Interviewer: What chemical problem does this site on YlaC, a UPF0291 protein from Lactococcus lactis, pose?

Designer: A binder must cover greasy side chains spread over helices and loops while accommodating the charged residues among them. All structures and binding changes here are computed, not measured.

Interviewer: The target is: MAITNEQVERINELARKKKAEGLSEAELEEQALLRRAYLDSVKANFRSQVETIKVIDEKTGEDVTPDKLKEIQRKNGMRD

The starting minibinder, of 74 residues, is: SSEKILRIFELIKEIGLEVLEERLGKKSPDIVSEEAIKEAFKEAFKKIPLSPSERRIARRIFPIILNRLMRALS

Structure prediction before any mutation:
């Protein structure tokens, strides 16, 4: 699930409220769910960037697509 | 070499996901921010067991991945 800017702002609103006055049981549950969704979104995005981006080499260029990244990895492995 | 590059990418992925889970999950401050993600990634990079030549390569790769992640999340 992709987390929105509004959901990020809600996470931080709940965090500030928790520190200032505490949260209700429902708000604690909301915070936990939103934070889990946020973490999952960050991890999925990070995995995607690693899998689609390789070292930018002046000789090979940049802007490696997912298929191109897989091809480059196979090509480099075969050459060694 | 190509095996070295592939190993570096797999280690960045594996250790990065582990550190993100640890730093942004169970042990995180309640506030979420780009700064917290950057700090988690700095920690992850320090943990990667790399030879000096591998670390030289990883030093070029890591900022690219981080920058693209920050763009994707913004």
């Amino acid at each position: 699930m992709a987390i929105t800017n509004e959901q990020v702002e809600r996470i931080n609103e709940l965090a500030r409220k928790k520190k200032a006055e505490g949260l209700s049981e429902a708000e604690l549950e909301e915070q936990a769910l939103l934070r889990r969704a946020y973490l999952d979104s960050v991890k999925a995005n990070f995995r995607s960037q690693v899998e689609t981006i390789k070292v930018i080499d002046e000789k090979t260029g940049e802007d490696v697509t997912p298929d191109k990244l897989k091809e480059i990895q196979r090509k480099n492995g075969m050459r060694d | 070499s190509s095996e070295k590059i592939l190993r570096i990418f797999e280690l960045i992925k594996e250790i990065g996901l582990e550190v993100l889970e640890e730093r942004l999950g169970k042990k995180s401050p309640d506030i979420v921010s780009e700064e917290a993600i950057k700090e988690a990634f700095k920690e992850a990079f320090k943990k990667i067991p790399l030879s000096p030549s591998e670390r030289r390569i990883a030093r070029r790769i890591f900022p690219i991945i981080l920058n693209r992640l920050m763009r994707a999340l913004s």

Each mutant is compared with the parent, the best design so far. Is S1->F harmful or helpful?

Designer: Harmful, the prediction says. Neither side chain steadily touches the target. Binder F9 loses target V55 amid other rearrangements, but the cause is unclear.

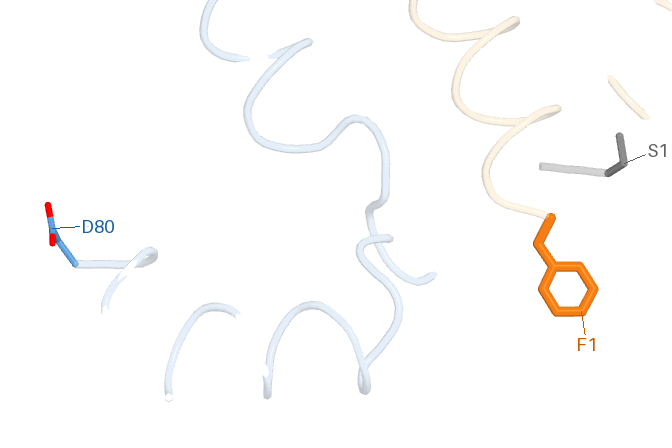
S1->F near target D80, with the old side chain gray, the new one orange and target residues blue. Each close-up shows one of several predicted models, with close polar atoms joined by dashes; the discussion ignores those that don't recur across predictions.

Interviewer: How do you rate I37->F?

Designer: Very harmful, by prediction. In the binder's second helix, isoleucine rests against target V42. With phenylalanine the binder cannot be placed reliably, perhaps because the ring is too bulky.

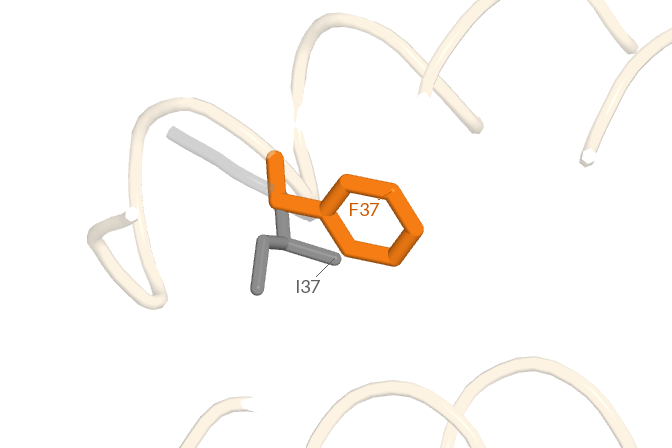
I37->F, with the old binder overlaid on the new pose.

Interviewer: Describe P29->E.

Designer: Decline, probably, in the model. This loop proline's backbone hydrogen-bonds to target R35. Glutamate lies against target K19 instead, and the binder shifts. Proline's rigidity may help position the loop.

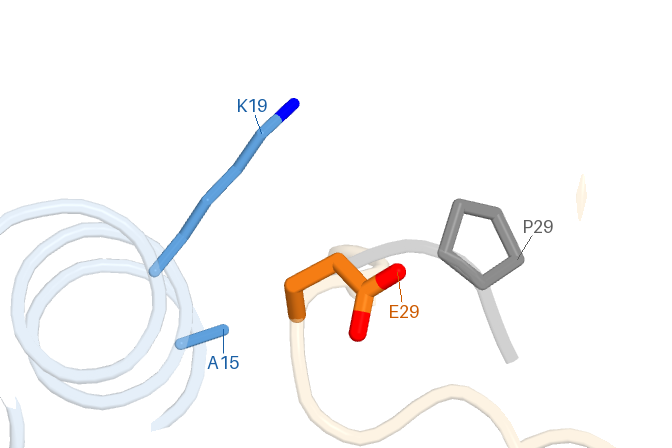
P29->E overlaid, with target A15 and K19.

Interviewer: Does L20->E hurt or help?

Designer: It is predicted to hurt. Leucine in the first helix covers target V42, K43 and F46, whereas glutamate meets target L39 in a shifted pose. This largely greasy patch presumably resists burying a charge.

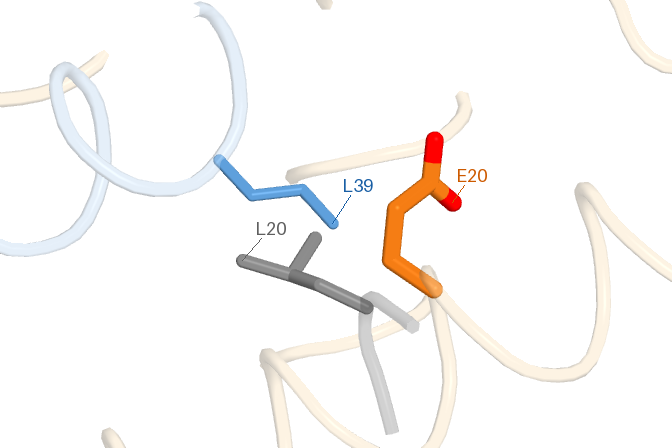
L20->E overlaid, with target L39.

Interviewer: Rate S2->Y.

Designer: Harmful, as modelled. Serine has no steady partner, while tyrosine reaches target P66, K68 and L69. However, the binder moves and loses contacts with target V50, E51 and V55 at binder positions 9 and 13, which may outweigh the gain.

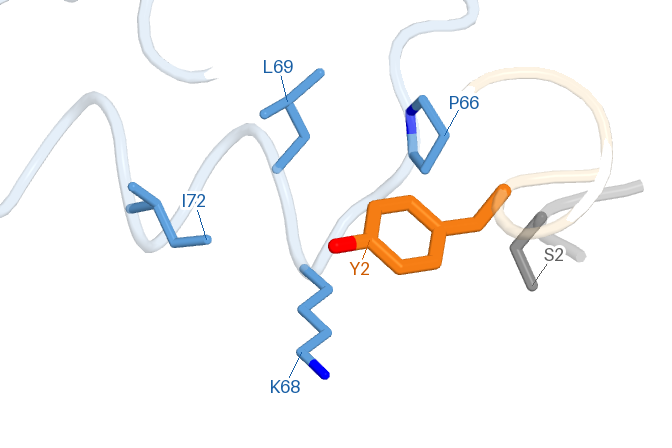
S2->Y overlaid, with target P66, K68, L69 and I72.

Interviewer: A verdict on D30->E?

Designer: Decline is the probable prediction. The loop keeps its backbone hydrogen bond to target R35, but the longer acid gives up packing against target A15 and a salt bridge to target K18.

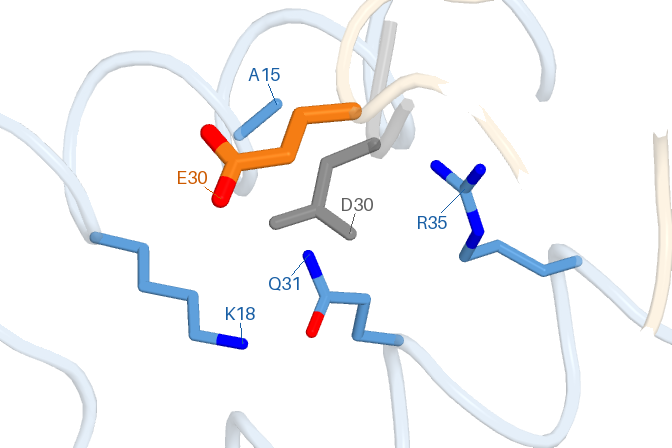
D30->E with target A15, K18, Q31 and R35.

Interviewer: Is K13->E harmful or helpful?

Designer: Helpful, by a large predicted margin, and this becomes the parent. Lysine in the first helix touches target V50 and pairs with target E51. Glutamate instead lies against target K43, F46 and R47, forming a salt bridge with that arginine. An acid seems to suit these basic neighbours.

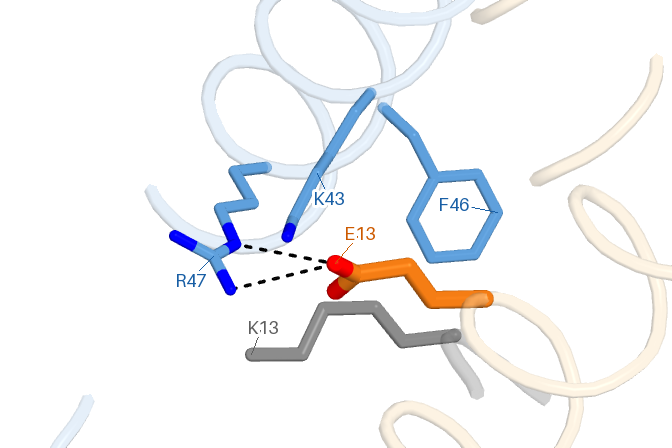
K13->E overlaid, with target K43, F46 and R47.

Interviewer: How does F9->L rate?

Designer: Harmful, in the prediction. From the first helix, the ring spans target V50, I53, V55 and L69. Leucine keeps only V50, and seems too small for this hydrophobic patch.

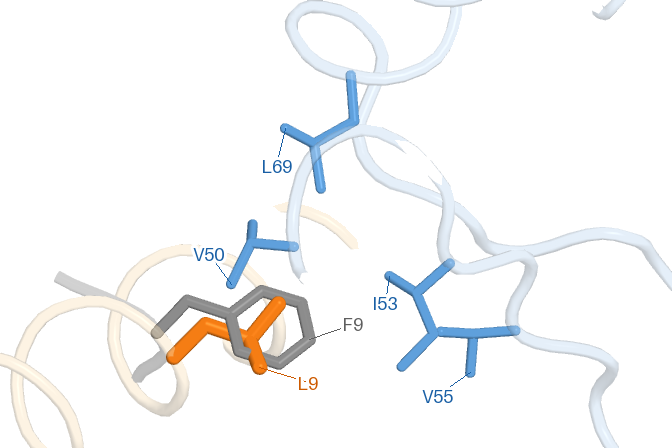
F9->L with target V50, I53, V55 and L69.

Interviewer: Sum up the effect of E14->K.

Designer: Essentially none is predicted, so the parent stays. Neither residue has a lasting target contact, which may be why reversing the charge matters so little, even beside binder position 13.

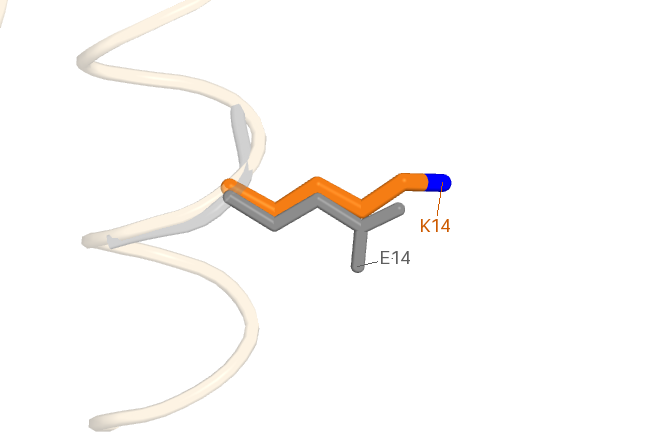
E14->K, with no target residue close enough to draw.

Interviewer: Does I31->Y help or hurt?

Designer: Neither, as computed. Both residues lean on target N12 from the binder's loop, and the larger ring finds no additional partner.

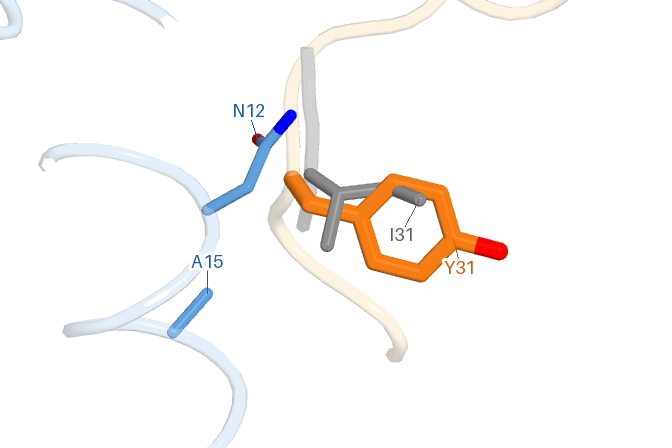
I31->Y with target N12 and A15.

Interviewer: Rate G25->W.

Designer: Neutral, by prediction, so it is not kept. Glycine at the end of the first helix grazes target R35, while tryptophan covers target R35, Y38 and L39. Binder I5 loses target V64 and binder L24 loses a backbone hydrogen bond, possibly cancelling the benefit.

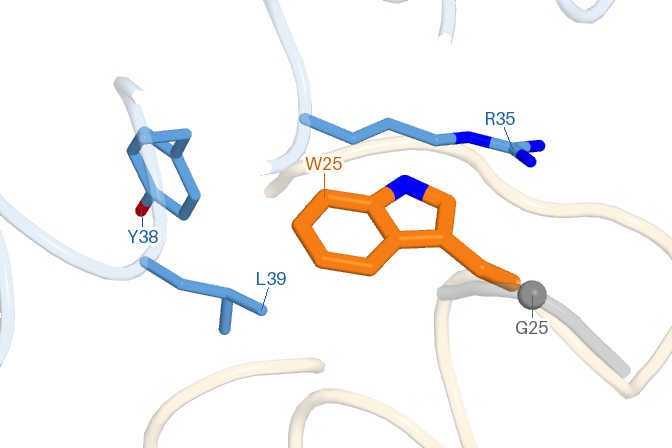
G25->W with target R35, Y38 and L39.

Interviewer: Give me a word for R68->H.

Designer: Decline, in predicted binding. Arginine in the third helix lies along target Q49 and I53 and hydrogen-bonds to target T52. Histidine contacts and hydrogen-bonds to Q49 alone, suggesting that it lacks reach.

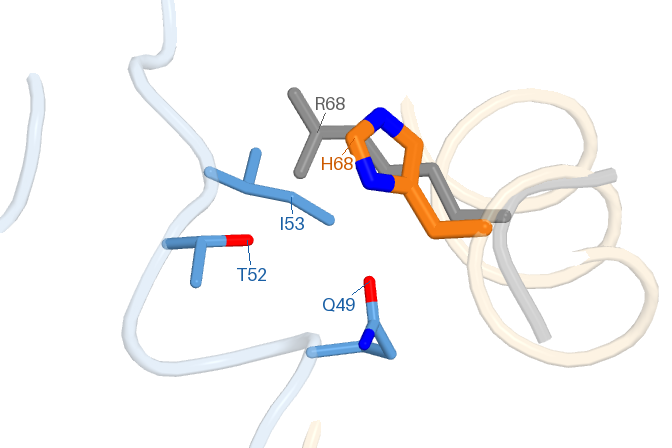
R68->H with target Q49, T52 and I53.

Interviewer: Is D30->I harmful or helpful?

Designer: Slightly helpful, in the model, and it is carried forward. The parent's aspartate now forms a salt bridge with target R35, whereas isoleucine just brushes target A15. That hardly explains a gain, though new packing of binder L24 on target R35 and binder P29 on target K18 may contribute.

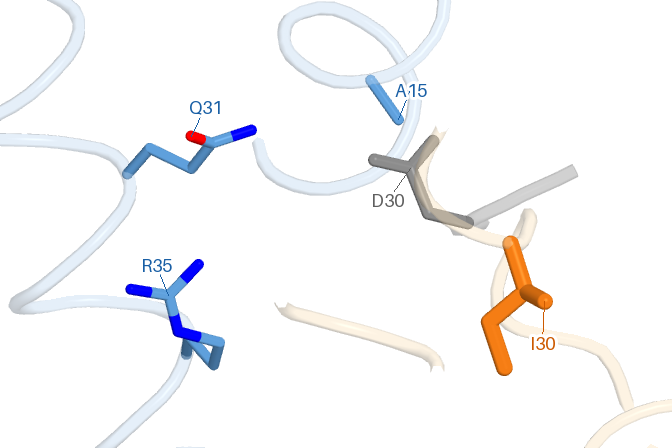
D30->I with target A15, Q31 and R35.

Interviewer: Your rating for L69->Y?

Designer: Severely harmful, as predicted. This third-helix leucine sits against target N45 and F46, and the mutant has no dependable placement. There may be no room for a larger, polar-tipped ring.

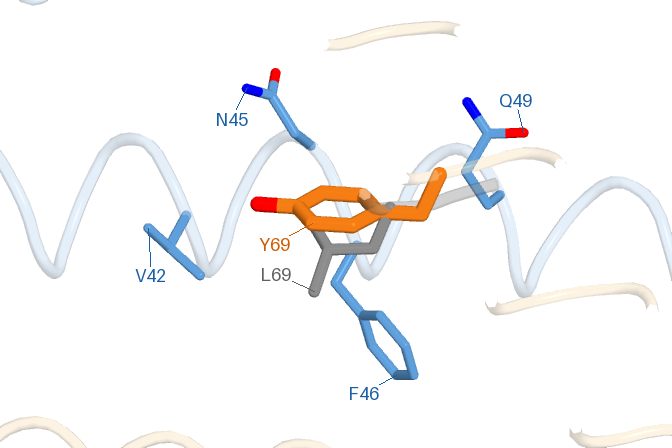
L69->Y with target V42, N45, F46 and Q49.

Interviewer: Describe I5->L.

Designer: Decline, as computed. Early in the first helix, isoleucine meets target V55, V64 and P66. Leucine is similarly greasy but misses V64, so shape seems to matter.

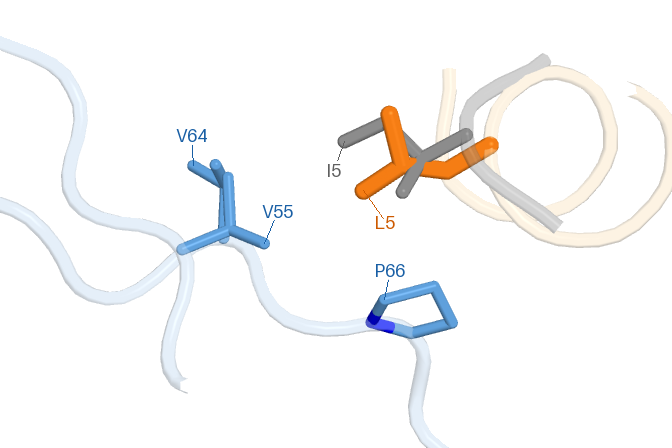
I5->L with target V55, V64 and P66.

Interviewer: Does S28->P hurt or help?

Designer: Neither, by prediction. Proline settles against target K19, which the loop serine only skims, but binder L24 and P29 lose their packing on target R35 and K18. It looks like an even trade.

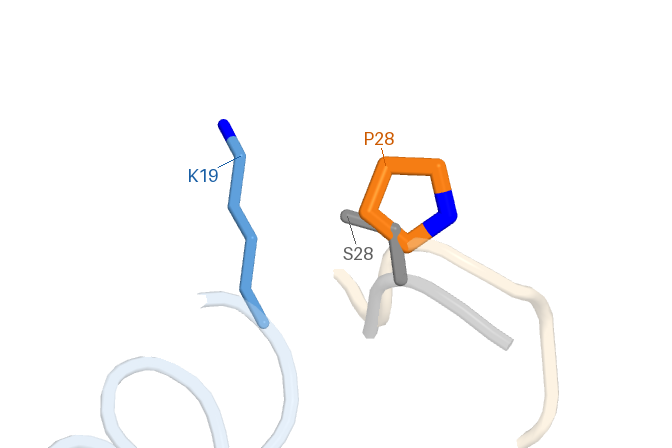
S28->P with target K19.

Interviewer: Rate R68->K.

Designer: Beneficial, as modelled, making it the new parent. Lysine gives up arginine's hydrogen bonds to target Q49 and T52 but still lies along target Q49 and I53. Binder I64 and I65 also gain contact with that isoleucine. Given that histidine falls short of it, a long, flexible chain seems more valuable than the hydrogen bonds.

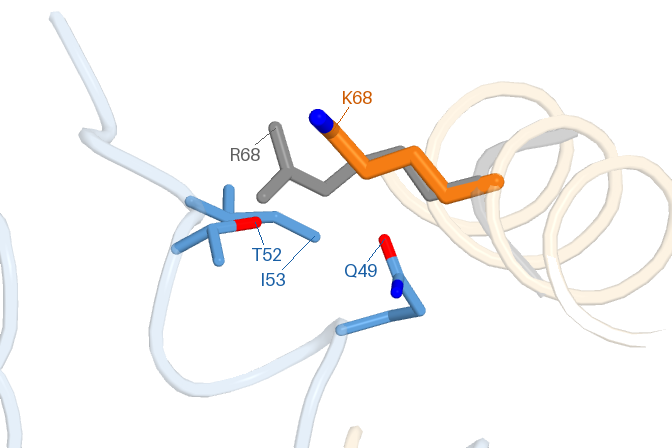
R68->K with target Q49, T52 and I53.

Interviewer: Sum up the effect of I5->Y.

Designer: None to speak of is predicted, and the parent stays. Tyrosine preserves the contacts with target V55, V64 and P66. Retaining V64 may be why it is tolerated where leucine is not.

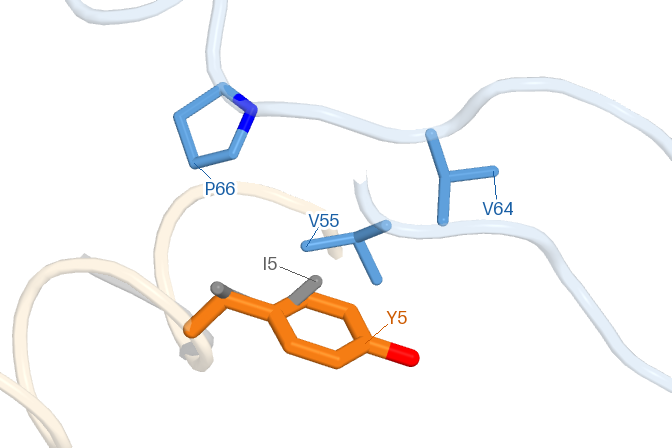
I5->Y with target V55, V64 and P66.

Interviewer: Which design is best overall?

Designer: K13->E + D30->I + R68->K, which is predicted to bind far better than the start, with a confidently modelled interface. Its sequence is: SSEKILRIFELIEEIGLEVLEERLGKKSPIIVSEEAIKEAFKEAFKKIPLSPSERRIARRIFPIILNKLMRALS

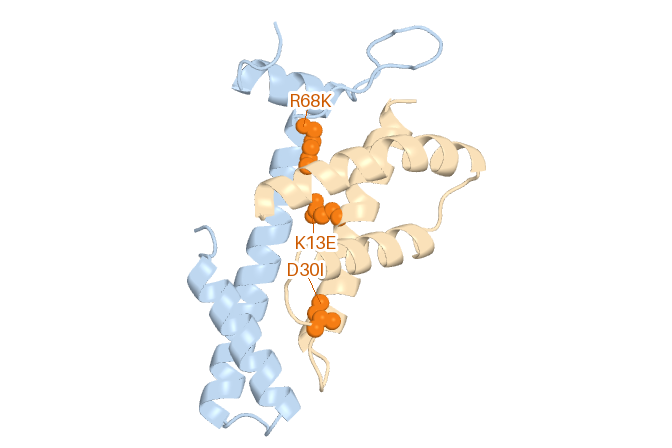
The final complex, with the target pale blue, the binder pale orange and the mutated side chains as orange spheres.

Interviewer: What does this target want from a binder?

Designer: The predictions favor a closely fitted hydrophobic face. Binder I12, L17, L20, F41, I65 and L69 cover the helical stretch containing target L39, V42, F46 and V50. An aromatic ring at binder position 9 is preferred to leucine beside target V50 and I53, and binder position 5 does best with isoleucine or tyrosine reaching target V64.

Around that face, they favor an acid at binder position 13 to pair with target R47, lysine at 68 to lie along target Q49 and I53, and, slightly, isoleucine at 30. Binder P29 is probably worth keeping.

They argue against an acid at binder position 20, a short histidine at 68, and especially the aromatic replacements at 37 and 69. Large rings at binder positions 1, 2, 25 and 31 bring no predicted gain, even when they touch more of the target.